# A minibinder against a thiamine phosphate synthase/TenI domain protein

The target was a thiamine phosphate synthase/TenI domain-containing protein from Alphaproteobacteria, or possibly one domain of it. Its binding site comprised two helical stretches and a nearby loop, where arginines lay alongside a small hydrophobic patch.

Target sequence: MQRRHPVPRLWLMTDERMGEALWRAVRRLPQGGGIVFRHHATPLAERRRLFARLLRLARARGLVLVRAGTVPLYGEMGVHKAEGRHVPALVTWPVHDGLEARRARRAGAHVAFVSPVFATRSHPGSKVLGVSRAQALARVLPMKRIALGGMDAQRFRRLQDFDGWAAIDAWLR

Starting binder, 79 residues: MLSFEELQRRSIEILRERGAPDEDIDELREFFERLRERFERMDPEERAETKENFEESFLIYYMILLLEHEEEEEEEEEF

Backbone model:
Amino acid sequence: MQRRHPVPRLWLMTDERMGEALWRAVRRLPQGGGIVFRHHATPLAERRRLFARLLRLARARGLVLVRAGTVPLYGEMGVHKAEGRHVPALVTWPVHDGLEARRARRAGAHVAFVSPVFATRSHPGSKVLGVSRAQALARVLPMKRIALGGMDAQRFRRLQDFDGWAAIDAWLR
Amino acid sequence: MLSFEELQRRSIEILRERGAPDEDIDELREFFERLRERFERMDPEERAETKENFEESFLIYYMILLLEHEEEEEEEEEF
């Protein structure tokens, strides 16, 4: 019987633009944190290589490593937007509105990434929730509620009804 | 603006008219009660600042339950 990993409250969302800075970001993520490996534009052979390296670091530092995308990666500890009857140890889900909140509930997600709370350069023109709407969405979610989008520790202190936060860039500073 | 209790009552009436099971009604009622208790512990200035945001949470939750019922109705019609 495999033990489930504790549900992290602090998350790194990976991005190809990080390049080698990815490894500094992983080092700065506190022990017990989580990683969602995204890298959607990266060819599969390279995705596997990067994920294997991330997995070794995650095991050494007690991090939880979650795979995004549709192709399984060896050693994944959870899946982002998991669908179907296979139940990973950890399911994470993106939530931008009430419809996605419903989908996260139906999926039995353990983590909801409520986004984008603040404007980001990664998705110009995206609908920004703002603090008020992000908090309203968080209150209807029965799982860990993680704020994403323009987040850092200072901005997290201004939020109510969230369990933690996630970022790309904040881990690089 | 409708009272917190009136919003709850109307939402429950609509869900019942749509045939929502007692489990969904109880779930919505419990959610409203949790928010109401928080709201009632606030001082008047905080209540004024928070009222619309809590109402938004009510409406989102109500819509989630309503959509689950509508989806069930659509599935039944496909027999």

The binder's third helix made most of the interface. At one end, Asn53 and Ser57 hydrogen-bonded to target Arg139. In the middle, Ile60 covered the patch formed by target Ala136, Leu137 and Val140, and at the other end Glu71 paired with target Arg102 and Arg106. The second helix contributed Glu27, Phe31 and Arg38.

All structures and binding outcomes here were estimated by computation, and none was measured. Each mutant was made from, and compared with, the best design up to that point, called the working design.

## The loop contact and the helical face

The first mutant had alanine in place of Arg38, which had formed a salt bridge with target Asp161 while lying near the like-charged Arg139. It scored far below the working design. Ala38 made no lasting contact, although binder Glu71 gained packing against target Arg102. The bridge to the loop was probably worth more than any relief from repulsion between the arginines.

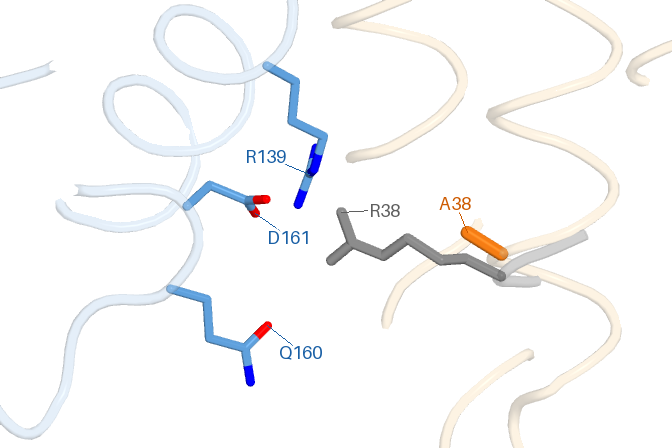
Alanine in place of binder Arg38 near target Arg139, Gln160 and Asp161, with the old side chain gray, the new one orange and target residues blue. The close-ups each come from a single predicted structure, whose polar contacts are dashed; some don't hold up in repeat predictions, and the text doesn't count them.

Methionine in place of Phe54 came together with leucine in place of Glu68. The old residues had rested against target Arg139 and Arg102, respectively. The pair was predicted to destabilize the complex greatly, and the binder could not be placed reliably. Losing either an aromatic face or a negative charge beside an arginine could have been responsible.

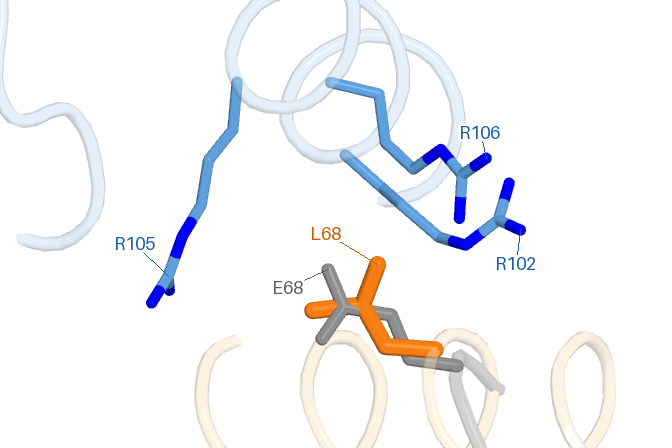
Leucine in place of binder Glu68, with target Arg102, Arg105 and Arg106.

The next mutant carried isoleucine in place of Leu35, which only grazed target Arg139, and tyrosine in place of Arg38, the partner of target Asp161. The modelled interaction got much weaker, with no dependable bound arrangement. Tyrosine cannot form a salt bridge, so the result fitted the earlier one with alanine, though Ile35 may have contributed.

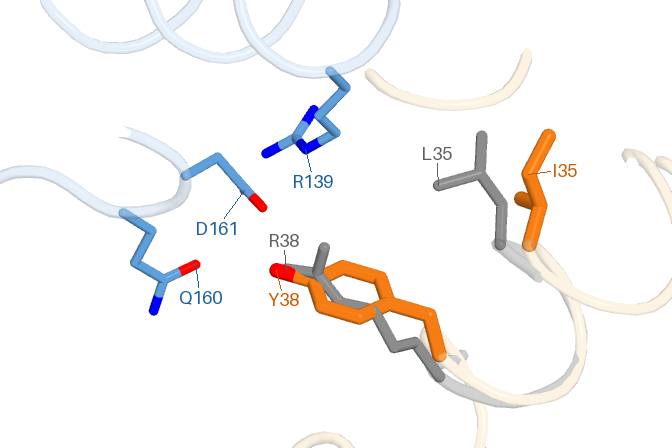
Tyrosine in place of binder Arg38 and isoleucine in place of Leu35, overlaid on the earlier pose near target Arg139, Gln160 and Asp161.

Tyrosine in place of Arg38 was then combined with leucine in place of Ile64, which had contacted target Arg102, Arg105 and Val140. This mutant was expected to be a far weaker binder, and its position on the target was uncertain. The missing bridge to Asp161 could explain that alone, leaving the effect of Leu64 unknown.

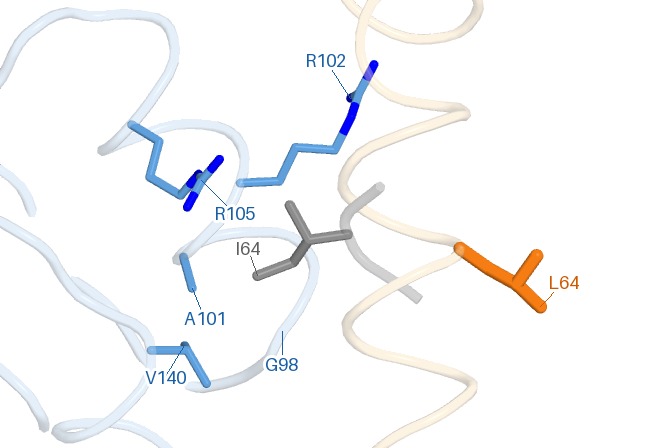
Leucine in place of binder Ile64, overlaid on the earlier pose near target Arg102, Arg105 and Val140.

Asparagine in place of Ile60 accompanied valine in place of Leu67. Ile60 had covered target Ala136, Leu137 and Val140, while Leu67 lay against target Arg102. The substitutions were expected to reduce affinity sharply, and no trustworthy complex emerged. A polar amide on the hydrophobic patch was a plausible cause, as was valine's shorter reach and poorer fit to a helix.

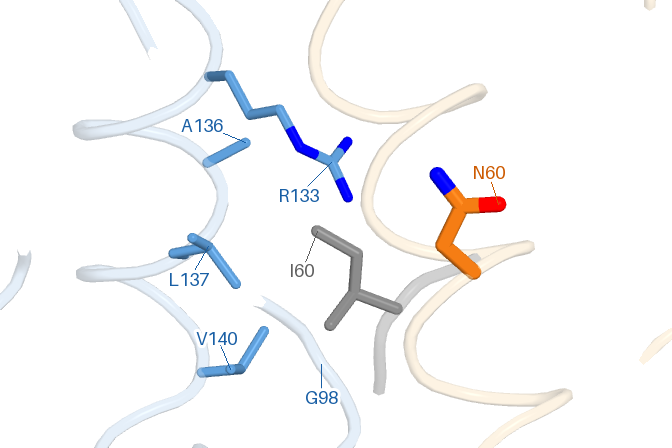
Asparagine in place of binder Ile60, overlaid on the earlier pose near target Ala136, Leu137 and Val140.

## The acidic side chains of the third helix

Glu56 formed a salt bridge with target Arg133 and touched Ala136. With valine in place of Glu56, the mutant scored below the working design. Val56 still touched Ala136 but no longer engaged Arg133, and the backbone of binder Asn53 lost its hydrogen bond to target Arg139. The short, branched side chain probably could not reach Arg133 and may have shifted the helix.

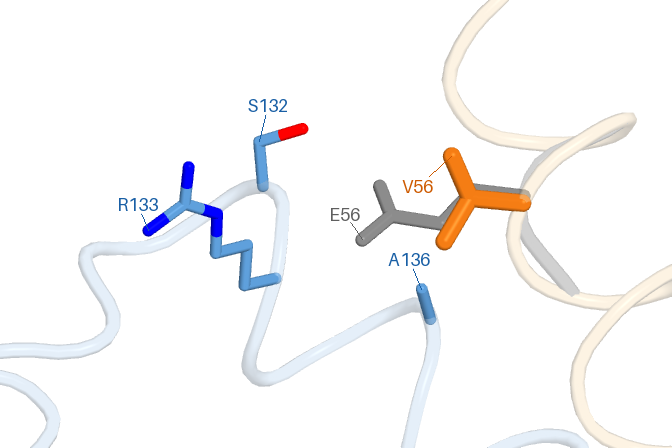
Valine in place of binder Glu56, with target Ser132, Arg133 and Ala136.

Aspartate in place of Glu68 shortened a side chain that had leaned on target Arg102 without forming a salt bridge. This substitution was expected to enhance affinity, and the mutant became the working design. Asp68 formed salt bridges with target Arg102 and Arg106. Since the charge was unchanged, the gain probably came from geometry, with the shorter side chain holding its carboxylate where both arginines could meet it.

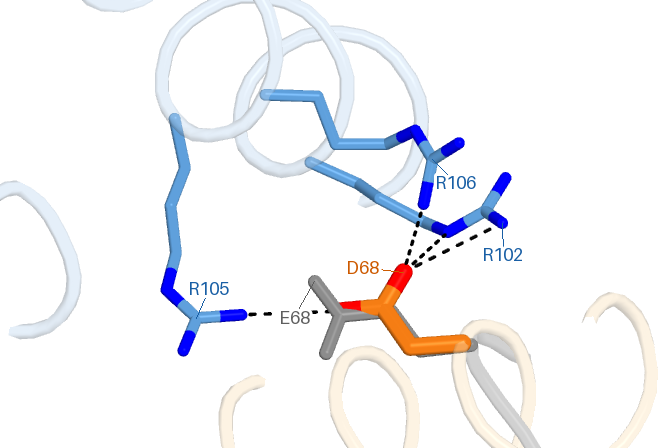
Aspartate in place of binder Glu68, with target Arg102, Arg105 and Arg106.

## The hydrophobic patch and its borders

Leucine in place of Asn53 was paired with tryptophan in place of Tyr61. Asn53 had hydrogen-bonded to target Ser132 and Arg139, and Tyr61 at this stage rested on target Val140. A much weaker binder was predicted, with no well-defined placement. Leucine cannot make side-chain hydrogen bonds and tryptophan may have been too bulky, but these effects could not be separated.

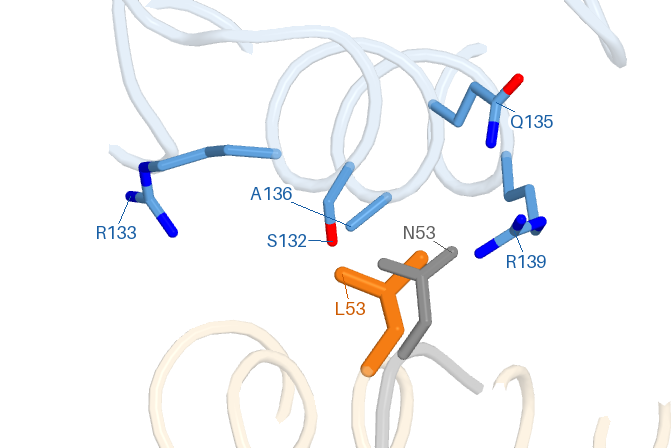
Leucine in place of binder Asn53, overlaid on the earlier pose near target Ser132, Ala136 and Arg139.

Glutamine in place of Ile60 changed only the residue covering target Ala136, Leu137 and Val140. It was predicted to destabilize the complex severely, leaving the binding geometry unresolved. Here the loss could be assigned to position 60, probably because burying an amide against nonpolar groups costs hydrogen bonds to water and returns little.

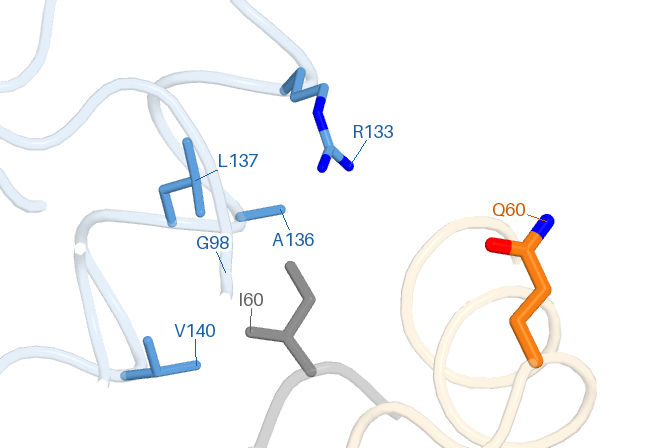
Glutamine in place of binder Ile60, overlaid on the earlier pose near target Ala136, Leu137 and Val140.

Another mutant had leucine in place of Arg38, which bridged to target Asp161, and methionine in place of Ile64, which then lay against target Arg102. It scored far below the working design and yielded no reliable contacts. Loss of the arginine again offered a sufficient explanation, so little could be inferred about methionine.

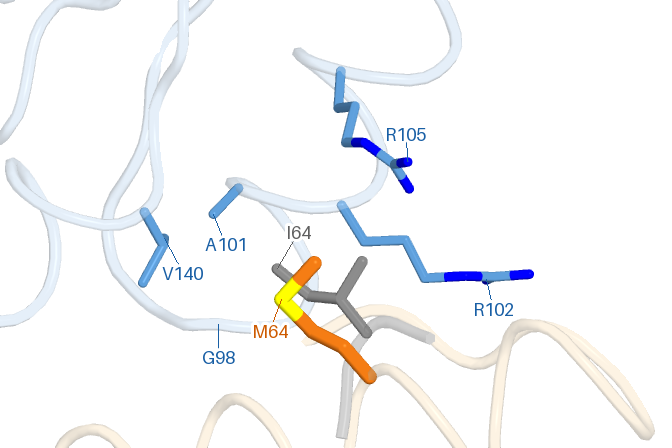
Methionine in place of binder Ile64, overlaid on the earlier pose near target Arg102, Arg105 and Val140.

Glutamate in place of Ile64 came with threonine in place of Glu71. Ile64 had touched target Arg102, and Glu71 had formed salt bridges with Arg102 and Arg106. The modelled interaction became far weaker, and the binder found no settled position. A carboxylate at 64 may have been too buried despite the nearby arginines, while threonine gave up the charge at 71.

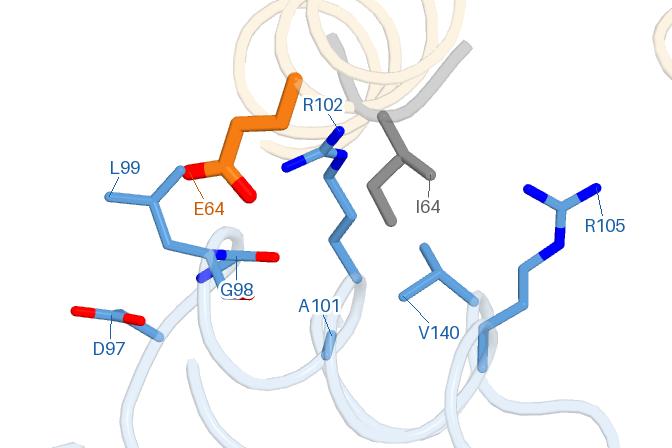
Glutamate in place of binder Ile64, overlaid on the earlier pose near target Ala101, Arg102, Arg105 and Val140.

Phe31 lay against target Arg139 and Val140, and Ile60 against Ala136, Leu137 and Val140. Glutamate in place of Phe31, with valine in place of Ile60, was expected to reduce affinity greatly. No credible bound structure resulted. Both substitutions removed nonpolar surface around Val140, and either might have loosened the packing.

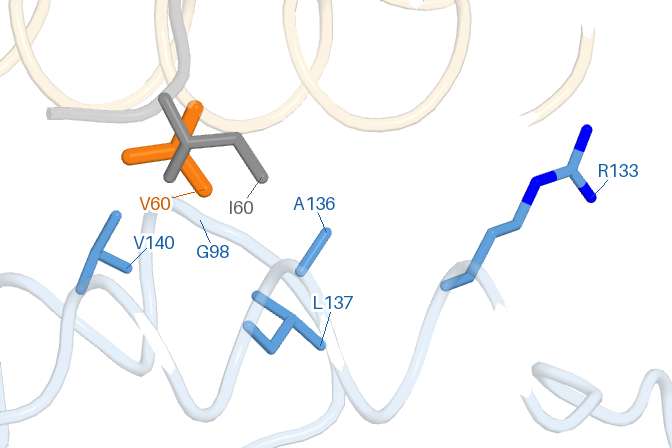
Valine in place of binder Ile60, with target Ala136, Leu137 and Val140.

Serine in place of Asn53 was combined with methionine in place of Tyr61. Asn53 had hydrogen-bonded to target Ser132 and Arg139, while Tyr61 touched target Val140. The pair was predicted to stabilize the complex and joined Asp68 in the working design. Ser53 kept hydrogen bonds to Arg139 and the backbone of Ser132, and Met61 lay against target Arg105 as well as Val140. A compact hydroxyl and a flexible nonpolar chain may each have fitted better, but neither was tested alone.

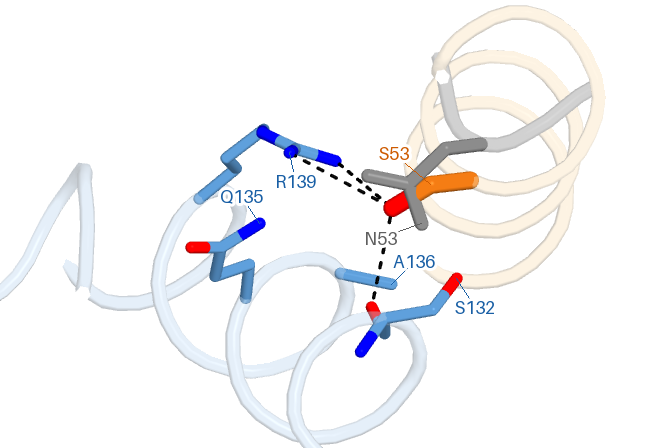
Serine in place of binder Asn53, with target Ser132, Ala136 and Arg139.

## The rim and the hydrogen bonds around target Arg139

The next mutant had leucine in place of Arg10, which made no persistent target contact from the first helix, and leucine in place of Glu56, which bridged to target Arg133 and touched Ala136. It scored about level with the working design and was not kept. Leu10 stayed off the target, while Leu56 packed against Arg133 and Ala136, perhaps making up for the salt bridge.

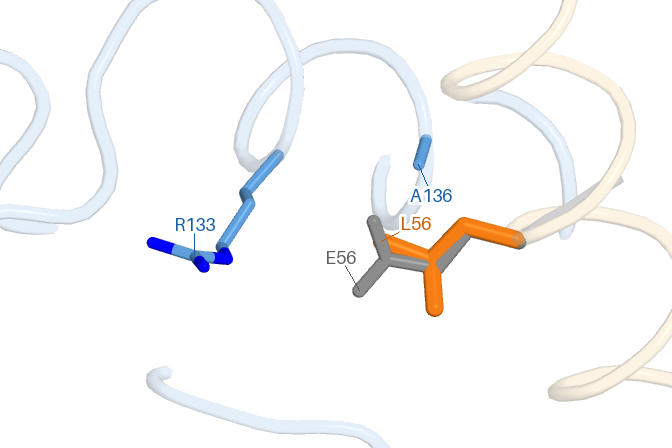
Leucine in place of binder Glu56, with target Arg133 and Ala136.

Glutamate in place of Leu35, at the fringe of target Arg139, was paired with alanine in place of Ser53, which hydrogen-bonded to target Ser132 and Arg139. The modelled interaction weakened greatly. Glu35 remained marginal, while Ala53 touched target Ser132 and Ala136, bonded to Ser132 through its own backbone and no longer engaged Arg139. Binder Ser57 traded its hydrogen bonds to Ala136 and Arg139 for packing against Ala136. New hydrogen bonds from binder Glu46 to target Gln160 and binder Thr50 to Arg139 apparently did not compensate. Either the missing hydroxyl or the new charge could have disturbed the network.

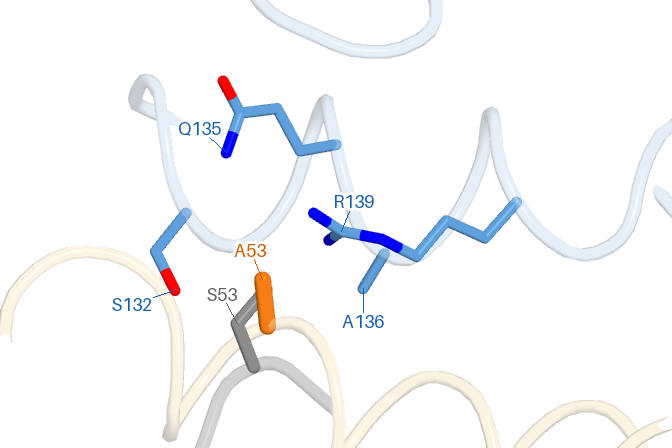
Alanine in place of binder Ser53, with target Ser132, Ala136 and Arg139.

Leucine in place of Glu56, the salt-bridge partner of target Arg133, was also tried alone. Predicted affinity was essentially unchanged, and Glu56 stayed. Leu56 again lay against target Arg133 and Ala136. Set beside the valine result, this suggested that reaching Arg133 mattered more than pairing with its charge.

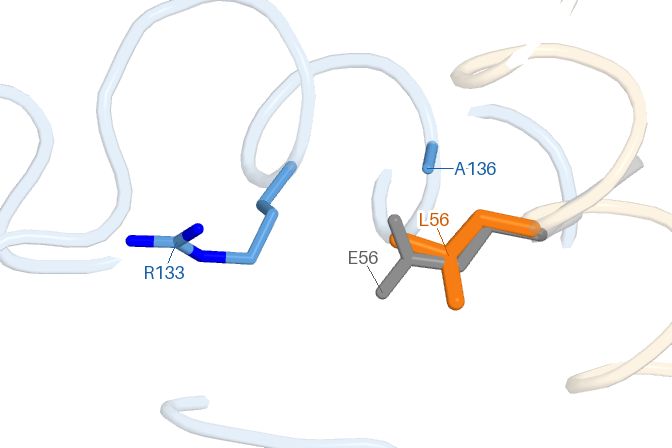
Leucine in place of binder Glu56, beside target Arg133 and Ala136.

Leu67 rested on target Arg102 and hydrogen-bonded to it through its own backbone. Phenylalanine in place of Leu67 left the modelled interaction about as strong and was not adopted. The ring touched target Leu99 and Arg102, without the backbone bond. Binder Leu35 gained packing against target Arg139 and binder Arg38 a hydrogen bond to target Gln160, but binder Glu27 lost its salt bridge to target Arg105. These gains and losses may have cancelled.

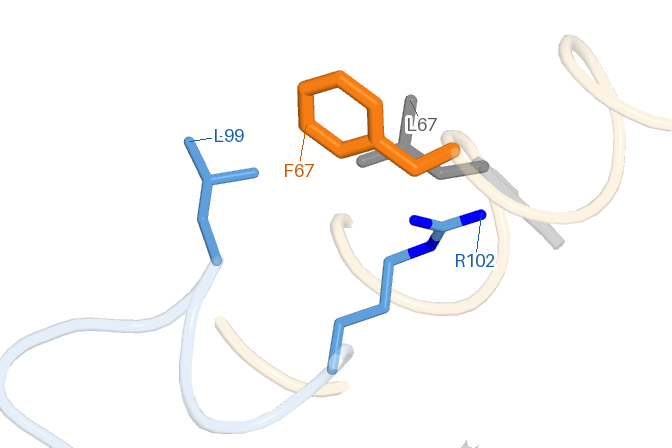
Phenylalanine in place of binder Leu67, with target Leu99 and Arg102.

Alanine in place of Ser57 changed a residue that hydrogen-bonded to target Arg139 and the backbone of Ala136. The mutant was expected to be a weaker binder than the working design. Ala57 only packed against those residues, and binder Ser53 lost its backbone bond to Arg139. The hydroxyl probably helped hold that arginine in position for neighbouring contacts.

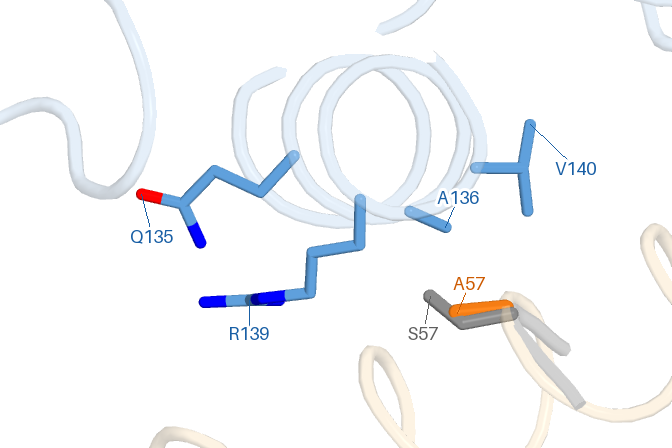
Alanine in place of binder Ser57, with target Ala136, Arg139 and Val140.

## The whole interface

The best design overall carried serine in place of Asn53, methionine in place of Tyr61 and aspartate in place of Glu68. It scored above the starting binder, and its interface was predicted with confidence.

Final sequence: MLSFEELQRRSIEILRERGAPDEDIDELREFFERLRERFERMDPEERAETKESFEESFLIMYMILLLDHEEEEEEEEEF

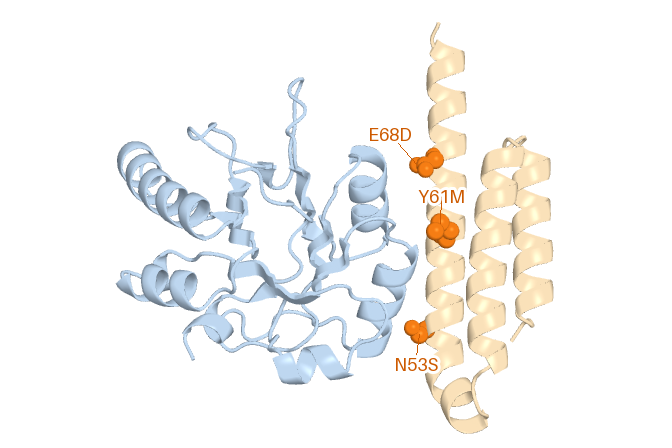
The final complex, with the target pale blue, the binder pale orange and side chains that differ from the start as orange spheres.

The predictions favored a nonpolar centre, with binder Ile60 on target Ala136, Leu137 and Val140, and Phe31, Met61 and Ile64 also gathered on Val140. Beside it they favored small hydrogen-bonding side chains at binder positions 53 and 57, engaging target Arg139 and the nearby backbone. The evidence was direct for Ile60 and Ser57, whereas positions 31, 53, 61 and 64 changed only in pairs.

At the edges, the predictions favored complementary charges: binder Arg38 facing target Asp161, and aspartate at 68, alongside Glu71, facing the target's Arg102 and Arg106 region. Binder position 56 accepted glutamate or leucine, both long enough to reach target Arg133, and position 67 accepted leucine or phenylalanine. The changes they most clearly disfavored were removing Arg38, putting a polar amide at 60, shortening position 56 to valine and taking the hydroxyl from Ser57.